Fitting an antibody Fv to ClpS

The starting design is an antibody Fv that sits against a mostly helical face of ClpS, the ATP-dependent Clp protease adapter protein from Alkalispirochaeta. All three heavy-chain CDR loops reach the target, with CDR-L1 and CDR-L3 alongside.

Target sequence: MGRTESPDRAVDRAIRELVQEPKRYRVILHNDNYTTMDFVVEVLRLVFHKSPVESHAIMMKIHKTGQGIVGVYSYDIAATRAARTRSLAKEGGYPLKCTIEEVS

Starting design: VH: QVQLVQSGSELKKPGASVKVSCKASGYTFTKHSINWVRQAPGQGLEWMGWISTFFGEATYAQGFTGRFVFSLDTSVSTAYLQISSLKAEDTAVYYCAREGQLNWRDSSYYYYLPVWGQGTTVTVSS VL: DIQMTQSPSTLSASVGDRVTITCRASQSIDDWLAWYQQKPGKAPKLLIYKASTLQSGVPSRFSGSGSGTEFTLTISSLQPDDFATYYCQQNWGDPTTFGQGTKLEIK

Here is the predicted structure of the unmutated complex.
């Protein structure tokens, strides 16, 4: 049956595999002159499951600085939530821009 | 004047269904979400969840994710609570309540309930 | 979940008395607290939001104070119309939660 890896190497490789984290992505909402604050708060509550205080803080950040990080997720979650946000904005007739970017 | 008017009291047997209506007037229905609150006899207030009147999508508190369904008919400015497979412990007064308007200087107002329906008593008995 | 604990559970008082009802949060909620009044057979009525801001149409004898974990509702001179059950509500966390209520009874 062939050679087995030494116990120390097997443990080292298993540790490396356990600590190898998947890439993370931040979801960002961007300010514009047409999307209402109420709509942004509802998206944060509905899509991103933010508490009332978190929703308020993020909405004010977007308003005051031009954009706000909503959260950091695995690619699948970030892409799904960004797509849902864009779909809700389209349904509501809002130009709300939602982007994702890899965390370095 | 801003108001929420609920449908009348219901007497039901276990296993039946009930649909409570909550008709809004005096404001733009799709601009303010609706919360549902339960109060069992002699008990305090229990938040059941909310429905976005703009998107028509509901969020339920833990314990209300099964037999309880929130819905809307925006053409008549009405929110609904449907309870299926009624149990004796569903006996309560059910309130609809409108969220406040977001004011960026006083944004916490959005999350409090300034407008309430009169309540609908649902009684489930054999 | 953030638990809201009210005290006392029942309070007996006379017209003209100064009444204080306390609400304690299980963690800091800053000033994200509301007070409601409920009379028998009636819906709750918003009295105070953001811990201390009086809702439009509410008599000025009602006031609220506190931040963090300790909050009070004060009625400066109790009127016959004030006998009711009072609830606090936090809206800091998800889910929002109510206190168990304080029943204010006429002595």
């Amino acid at each position: 049956m062939g050679r087995t890896e030494s116990p120390d190497r097997a443990v080292d490789r298993a540790i490396r595999e356990l600590v190898q984290e998947p890439k993370r992505y931040r979801v960002i909402l961007h300010n514009d002159n047409y999307t209402t604050m109420d709509f942004v708060v509802e998206v944060l509550r509905l899509v991103f499951h933010k508490s009332p205080v978190e929703s308020h803080a993020i909405m004010m950040k977007i308003h005051k600085t031009g954009q706000g990080i909503v959260g950091v997720y695995s690619y699948d979650i970030a892409a799904t939530r960004a797509a849902r946000t864009r779909s809700l904005a389209k349904e509501g007739g809002y130009p709300l821009k939602c982007t994702i970017e890899e965390v370095s | 004047q801003v108001q929420l008017v609920q449908s009348g009291s219901e007497l039901k047997k276990p296993g039946a269904s009930v649909k409570v209506s909550c008709k809004a007037s005096g404001y733009t229905f799709t601009k303010h979400s609706i919360n549902w609150v339960r109060q069992a006899p002699g008990q305090g207030l229990e938040w059941m969840g909310w429905i976005s009147t703009f998107f028509g999508e509901a969020t339920y508190a833990q314990g209300f994710t099964g037999r309880f369904v929130f819905s809307l008919d925006t053409s008549v400015s009405t929110a609904y609570l449907q309870i299926s497979s009624l149990k004796a412990e569903d006996t309560a007064v059910y309130y609809c309540a409108r969220e406040g308007q977001l004011n960026w200087r006083d944004s916490s107002y959005y999350y409090y309930l300034p407008v309430w329906g009169q309540g609908t008593t649902v009684t489930v008995s054999s | 979940d953030i638990q809201m604990t009210q005290s006392p559970s029942t309070l007996s008082a006379s017209v003209g008395d100064r009444v204080t009802i306390t609400c304690r949060a299980s963690q800091s909620i800053d000033d994200w607290l509301a007070w409601y009044q409920q009379k028998p057979g009636k819906a709750p009525k918003l009295l105070i939001y953001k811990a201390s801001t009086l809702q439009s149409g509410v008599p000025s004898r009602f006031s609220g104070s506190g931040s963090g974990t300790e909050f009070t509702l004060t009625i400066s001179s109790l009127q016959p119309d004030d006998f009711a059950t009072y609830y606090c509500q936090q809206n800091w966390g998800d889910p929002t939660t109510f206190g168990q209520g304080t029943k204010l009874e006429i002595k």

Numbering is sequential along each chain; residues marked heavy or light belong to the binder, and all others to the target. CDR-H2 covers Phe39, Leu46 and Leu88, CDR-H3 stretches from Met37 to His56, and the light chain meets Pro52 and Val53. All structures and effects described here are computational predictions, assessed at the interface rather than measured. Each step alters the best design so far, called the parent.

The first step changes heavy phenylalanine 55 to threonine and light asparagine 91 to glutamate, and ranks lower. The parent's ring lies against Phe39, Glu42, Leu46 and Leu88, while the asparagine only grazes the target. The variant cannot be placed reliably. Lost hydrophobic cover is a plausible cause, though the added charge may contribute.

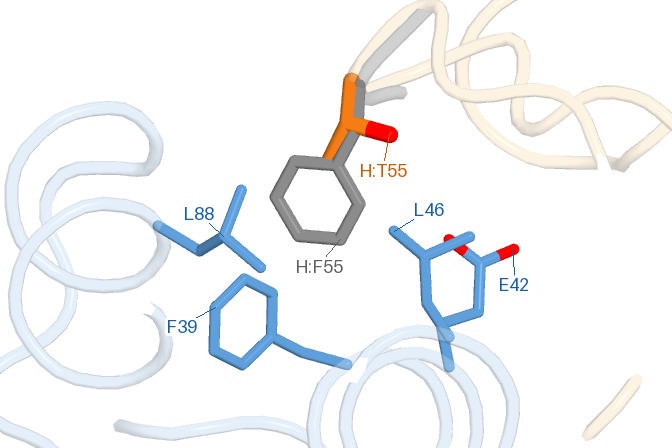
Heavy phenylalanine 55 to threonine, overlaid on the parent's pose, with the old side chain gray, the new one orange, and target Phe39, Glu42, Leu46 and Leu88 blue. Only one of the repeated predictions is pictured each time, with dashes for its possible hydrogen bonds; the discussion ignores those that don't recur across predictions.

Changing light tryptophan 32 to glycine is expected to hurt. This CDR-L1 indole spans Pro52, Val53 and His56. Glycine has no side chain to replace that surface, which probably explains why no dependable complex emerges.

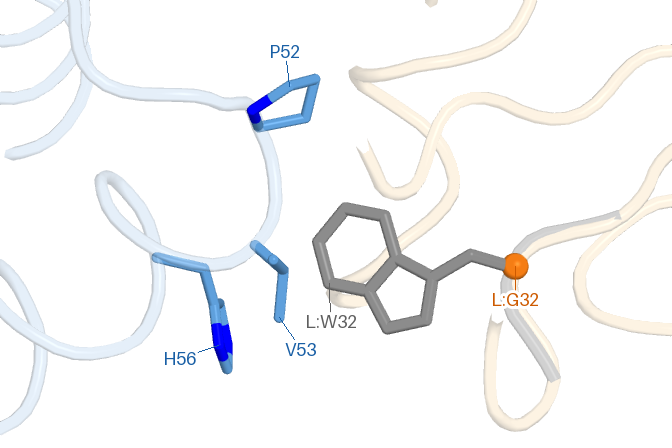
Light tryptophan 32 to glycine, overlaid on the parent's pose beside Pro52, Val53 and His56.

With heavy serine 52 to glycine and heavy tyrosine 111 to valine, the design ranks worse. The serine hydrogen-bonds to Glu42, and the tyrosine rests on Arg45 and Pro52. The variant's position is uncertain, and either the missing hydroxyl or the missing ring could be responsible.

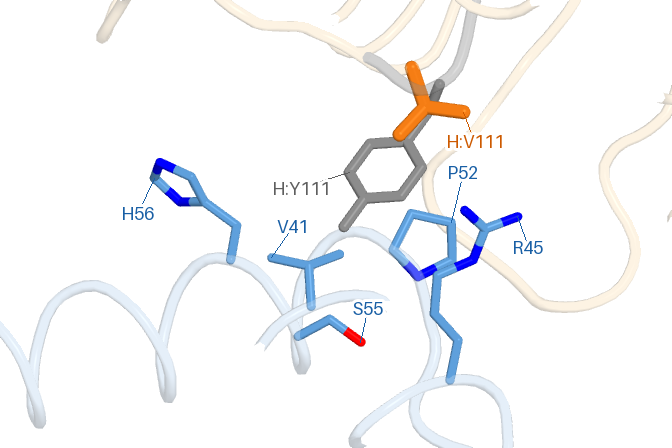
Heavy tyrosine 111 to valine, overlaid on the parent's pose near Arg45, Pro52 and His56.

Heavy tyrosine 111 to aspartate, made alone, has a negative predicted effect. No clear pose results. A short, charged side chain seems a poor substitute for an aromatic face against Pro52, even with the positive Arg45 nearby.

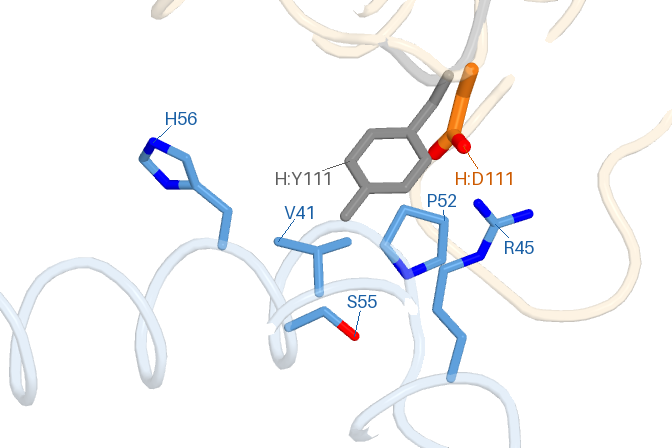
Heavy tyrosine 111 to aspartate, overlaid on the parent's pose near Val41, Arg45 and Pro52.

Changing heavy leucine 102 to glutamine ranks lower. The CDR-H3 leucine lies against Met37 and Asp38, whereas the variant finds no settled placement. Since glutamine is similar in size but polar, the site appears to favor hydrocarbon.

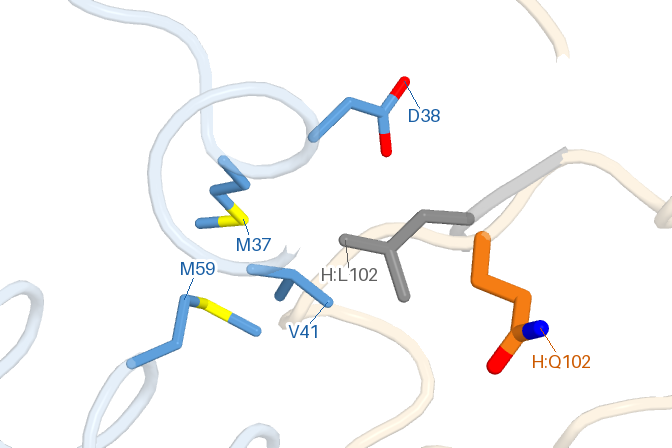
Heavy leucine 102 to glutamine, overlaid on the parent's pose by Met37, Asp38, Val41 and Met59.

The next step changes heavy serine 33 to tyrosine, light glycine 93 to tyrosine and light aspartate 94 to serine, and is expected to hurt. The parent's serine hydrogen-bonds to Glu42, and both light residues sit by Ser51. The new rings may crowd the interface, but there is no trustworthy pose to confirm this.

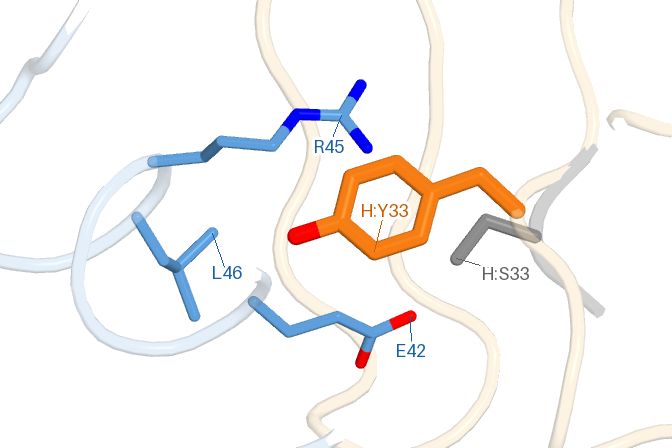
Heavy serine 33 to tyrosine, overlaid on the parent's pose by Glu42, Arg45 and Leu46.

Together, heavy glutamate 57 to glutamine, heavy serine 107 to threonine and light tryptophan 92 to methionine rank higher. The glutamine stays on Leu46 but gives up a salt bridge to Arg84, the threonine loses the serine's hydrogen bond to His56, and the methionine keeps the contact with Val53. Elsewhere, heavy Trp104 reaches His63 and heavy Tyr111 shifts from Arg45 to His56. These exchanges do not clearly explain the gain. All three changes pass into the new parent.

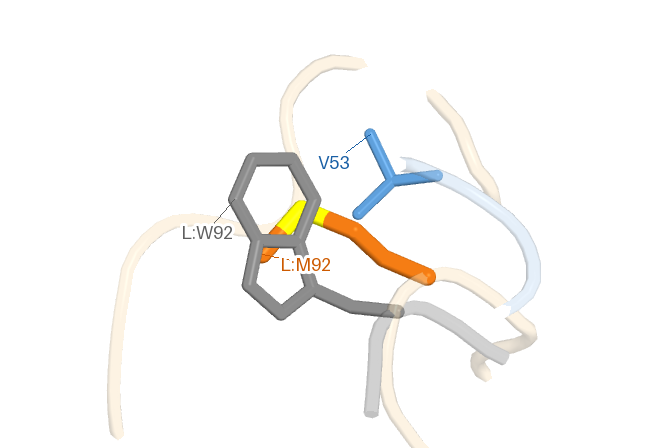
Light tryptophan 92 to methionine beside Val53.

Combining light tryptophan 32 to asparagine, light methionine 92 back to tryptophan and light glycine 93 to tyrosine ranks far worse. In the parent these residues gather around Pro52 and Val53; the variant has no reliable placement. Losing light Trp32 is a likely contributor, given the earlier result with glycine there.

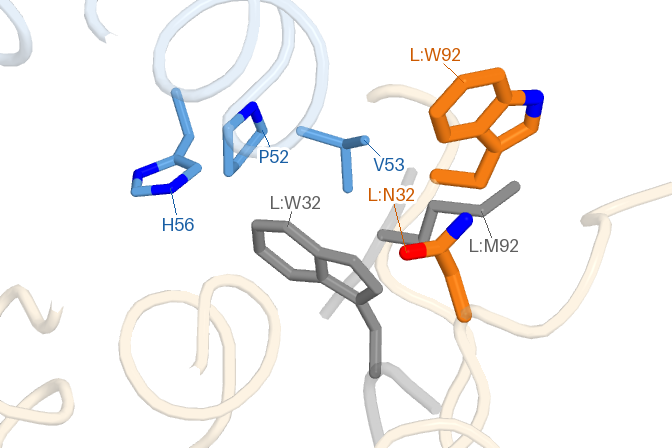
Light methionine 92 to tryptophan and light tryptophan 32 to asparagine, with Pro52, Val53 and His56.

For heavy leucine 102 to glutamate, the predicted effect is strongly negative. The complex is again poorly defined. Glutamate presumably forfeits nonpolar contact with Met37 while bringing a negative charge up to Asp38.

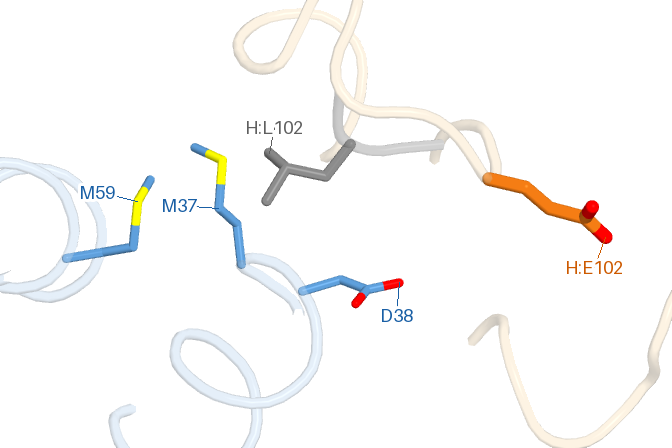
Heavy leucine 102 to glutamate, overlaid on the parent's pose by Met37, Asp38 and Met59.

Changing heavy phenylalanine 54 to arginine ranks far better. The CDR-H2 ring touches Phe39 and Gly92. Arginine still lies along Phe39 and adds salt bridges to Asp38 and Glu42. These acids sit about a helical turn apart, so a long side chain with a positive tip seems well suited to bridging them. This design becomes the parent.

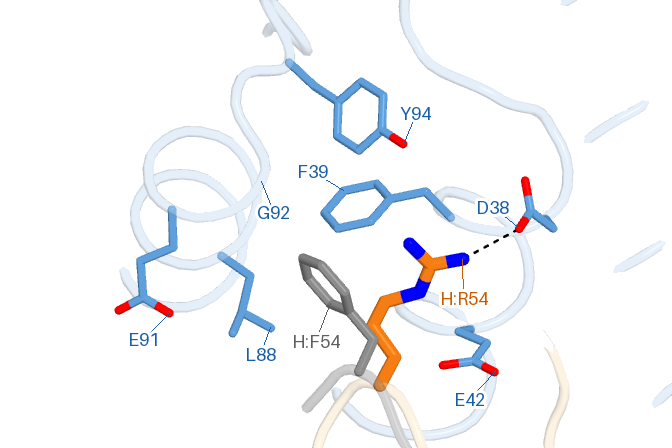
Heavy phenylalanine 54 to arginine among Asp38, Phe39, Glu42 and Gly92.

Light methionine 92 to leucine with light aspartate 94 to threonine leaves the ranking about level. Leucine keeps both the packing and the main-chain hydrogen bond with Val53, while threonine only brushes Ser51, where aspartate makes closer contact. Either aliphatic residue appears acceptable beside Val53, and the parent is retained.

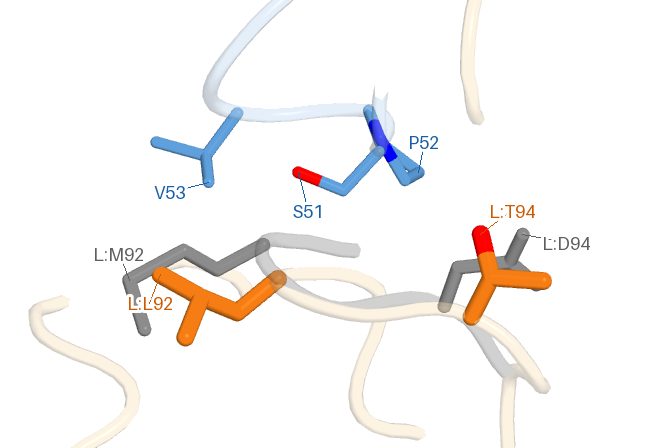
Light methionine 92 to leucine and light aspartate 94 to threonine, with Ser51, Pro52 and Val53.

A step joining heavy phenylalanine 55 to leucine, heavy serine 108 to glycine and light glycine 93 to alanine ranks lower. Leucine keeps most of the ring's partners but misses Val43, and the other two positions make little contact before or after. Heavy Tyr110 also loses its hydrogen bond to Arg45, although heavy Tyr111 gains one to the Pro52 backbone. Poorer filling of the hydrophobic patch is one possible cause.

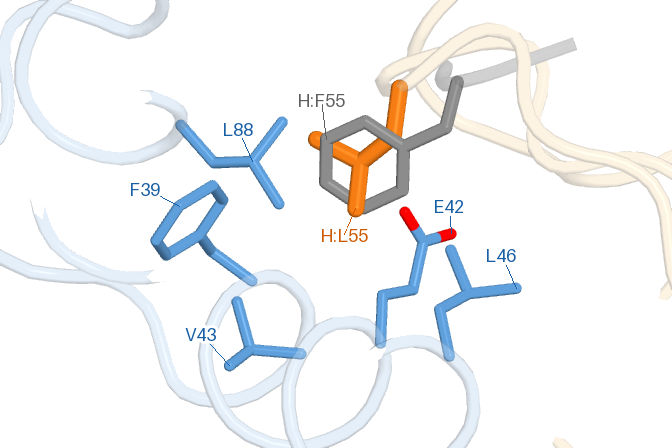
Heavy phenylalanine 55 to leucine amid Phe39, Glu42, Val43, Leu46 and Leu88.

Heavy serine 33 to asparagine with heavy tryptophan 50 to isoleucine is expected to hurt greatly. Asparagine preserves the hydrogen bond to Glu42, but isoleucine hardly reaches Arg45, whereas the indole covers both Arg45 and Leu46. Among other shifts, heavy Arg54 loses its salt bridge to Glu42, suggesting that the pair disturbs the polar network as well as the packing.

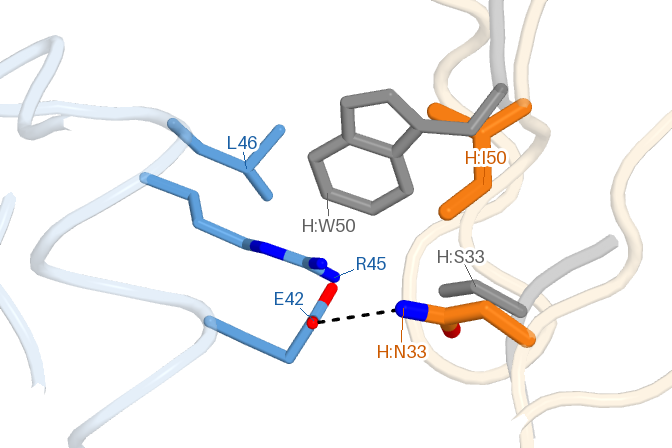
Heavy tryptophan 50 to isoleucine and heavy serine 33 to asparagine, with Glu42, Arg45 and Leu46.

With heavy tyrosine 111 to asparagine and light tryptophan 32 to phenylalanine, the design ranks far lower. Both parent rings lie on Pro52 and His56, and the tyrosine also meets Val41 and hydrogen-bonds to Ser55. Their replacements reach only Val53, and light Met92 loses its main-chain hydrogen bond. The smaller pair apparently cannot cover this surface.

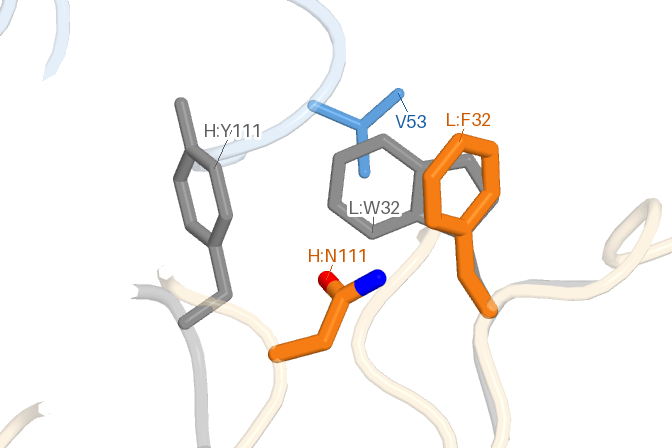
Heavy tyrosine 111 to asparagine and light tryptophan 32 to phenylalanine near Val53, with the parent overlaid on the new pose.

Returning heavy arginine 54 to phenylalanine while changing heavy leucine 102 to glycine ranks far worse. This removes the charge that pairs with Asp38 and Glu42, along with a side chain covering Met37. No convincing pose remains. An earlier parent has a defined pose with heavy Phe54, so that uncertainty points to the glycine.

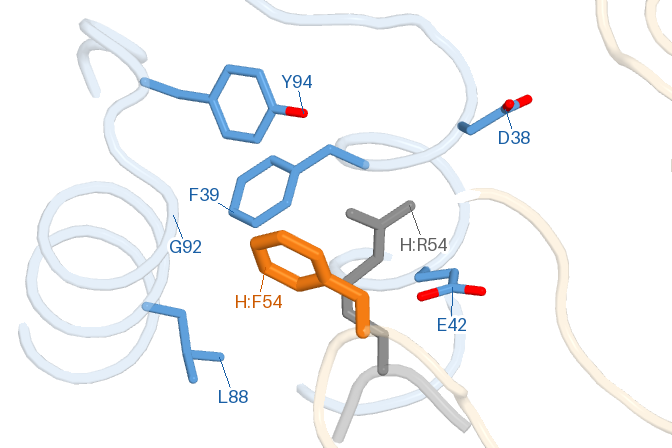
Heavy arginine 54 to phenylalanine beside Asp38, Phe39 and Glu42.

The predicted effect of light tryptophan 32 to asparagine with light methionine 92 to tryptophan is strongly negative. Asparagine retains Val53 but lets go of Pro52 and His56. The new tryptophan also rests on Val53, with a backbone hydrogen bond to Ser51 replacing the one to Val53. An indole in CDR-L3 does not seem to make up for the one removed from CDR-L1.

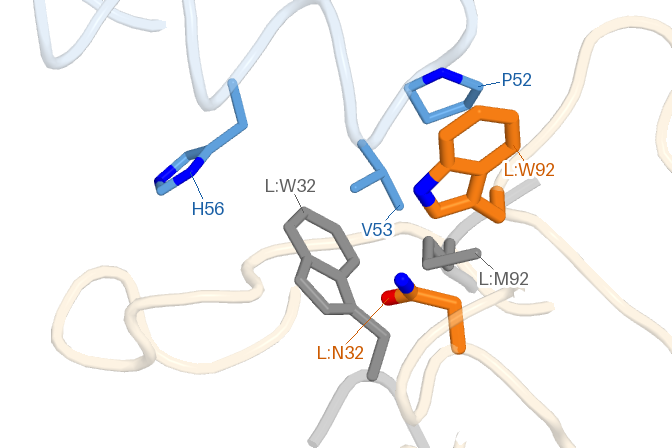
Light methionine 92 to tryptophan and light tryptophan 32 to asparagine, facing Pro52, Val53 and His56.

Changing heavy tyrosine 110 to glutamate and light aspartate 94 to arginine ranks far lower. The tyrosine covers Val41 and hydrogen-bonds to Arg45, and the aspartate touches Ser51. The variant's placement is unresolved. Lost aromatic packing could be responsible, as could a positive charge near Arg45 and Lys50.

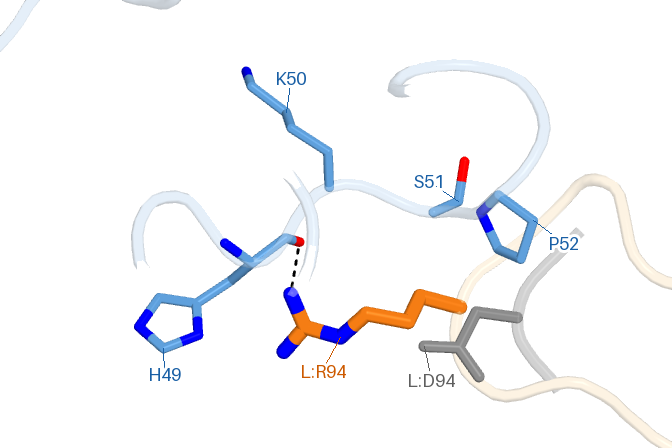
Light aspartate 94 to arginine near His49, Lys50, Ser51 and Pro52.

Heavy lysine 31 to aspartate with light glycine 93 to asparagine is expected to help. The aspartate, like the lysine, only skims Asp38, and the asparagine extends a faint contact with Pro52 to Ser51 and Val53. The benefit may be indirect: heavy Leu102 now reaches Met59, and light Asp94 lies on Pro52 and forms a salt bridge with Arg45. Both changes are kept.

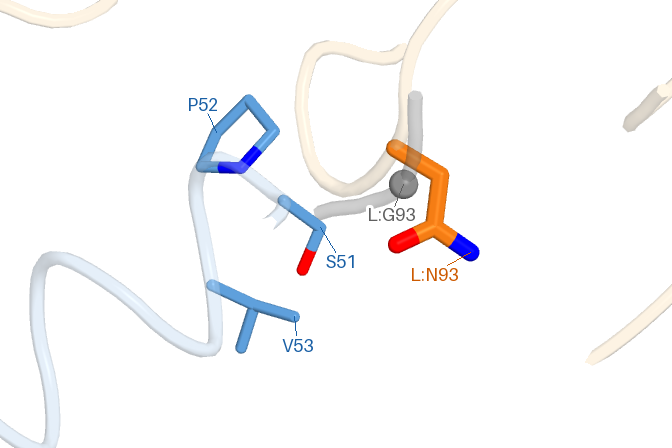
Light glycine 93 to asparagine beside Ser51, Pro52 and Val53.

This design is the best overall and ranks far higher than the start. It carries heavy Asp31, Arg54, Gln57 and Thr107 with light Met92 and Asn93, and its interface is predicted with confidence.

Final design: VH: QVQLVQSGSELKKPGASVKVSCKASGYTFTDHSINWVRQAPGQGLEWMGWISTRFGQATYAQGFTGRFVFSLDTSVSTAYLQISSLKAEDTAVYYCAREGQLNWRDTSYYYYLPVWGQGTTVTVSS VL: DIQMTQSPSTLSASVGDRVTITCRASQSIDDWLAWYQQKPGKAPKLLIYKASTLQSGVPSRFSGSGSGTEFTLTISSLQPDDFATYYCQQNMNDPTTFGQGTKLEIK

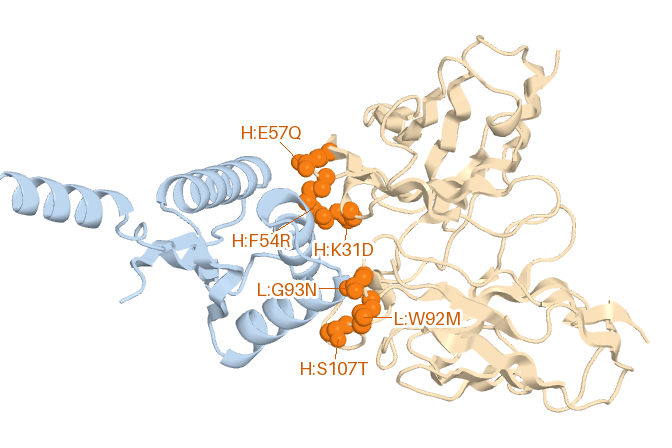
The whole final complex, with the target pale blue, the binder pale orange and the side chains that differ from the start as orange spheres.

The predictions favor a binder that pairs charge complementarity at Asp38 and Glu42 with broad nonpolar cover around them. The clearest preferences come from single changes: arginine at heavy 54 for those acids, hydrophobic leucine at heavy 102 against Met37, and large aromatics at heavy 111 and light 32 over Pro52 and His56. Combined changes suggest, less firmly, keeping heavy Trp50 and Phe55 over Leu46, heavy Tyr110 on Val41, and the small hydroxyls of heavy Ser33 and Ser52 at Glu42. Methionine or leucine suits light 92, and aspartate at light 94 can pair with Arg45. The things to avoid are shrinking those aromatic side chains, placing glycine or a polar residue at heavy 102, and especially putting an acid at that position beside Asp38.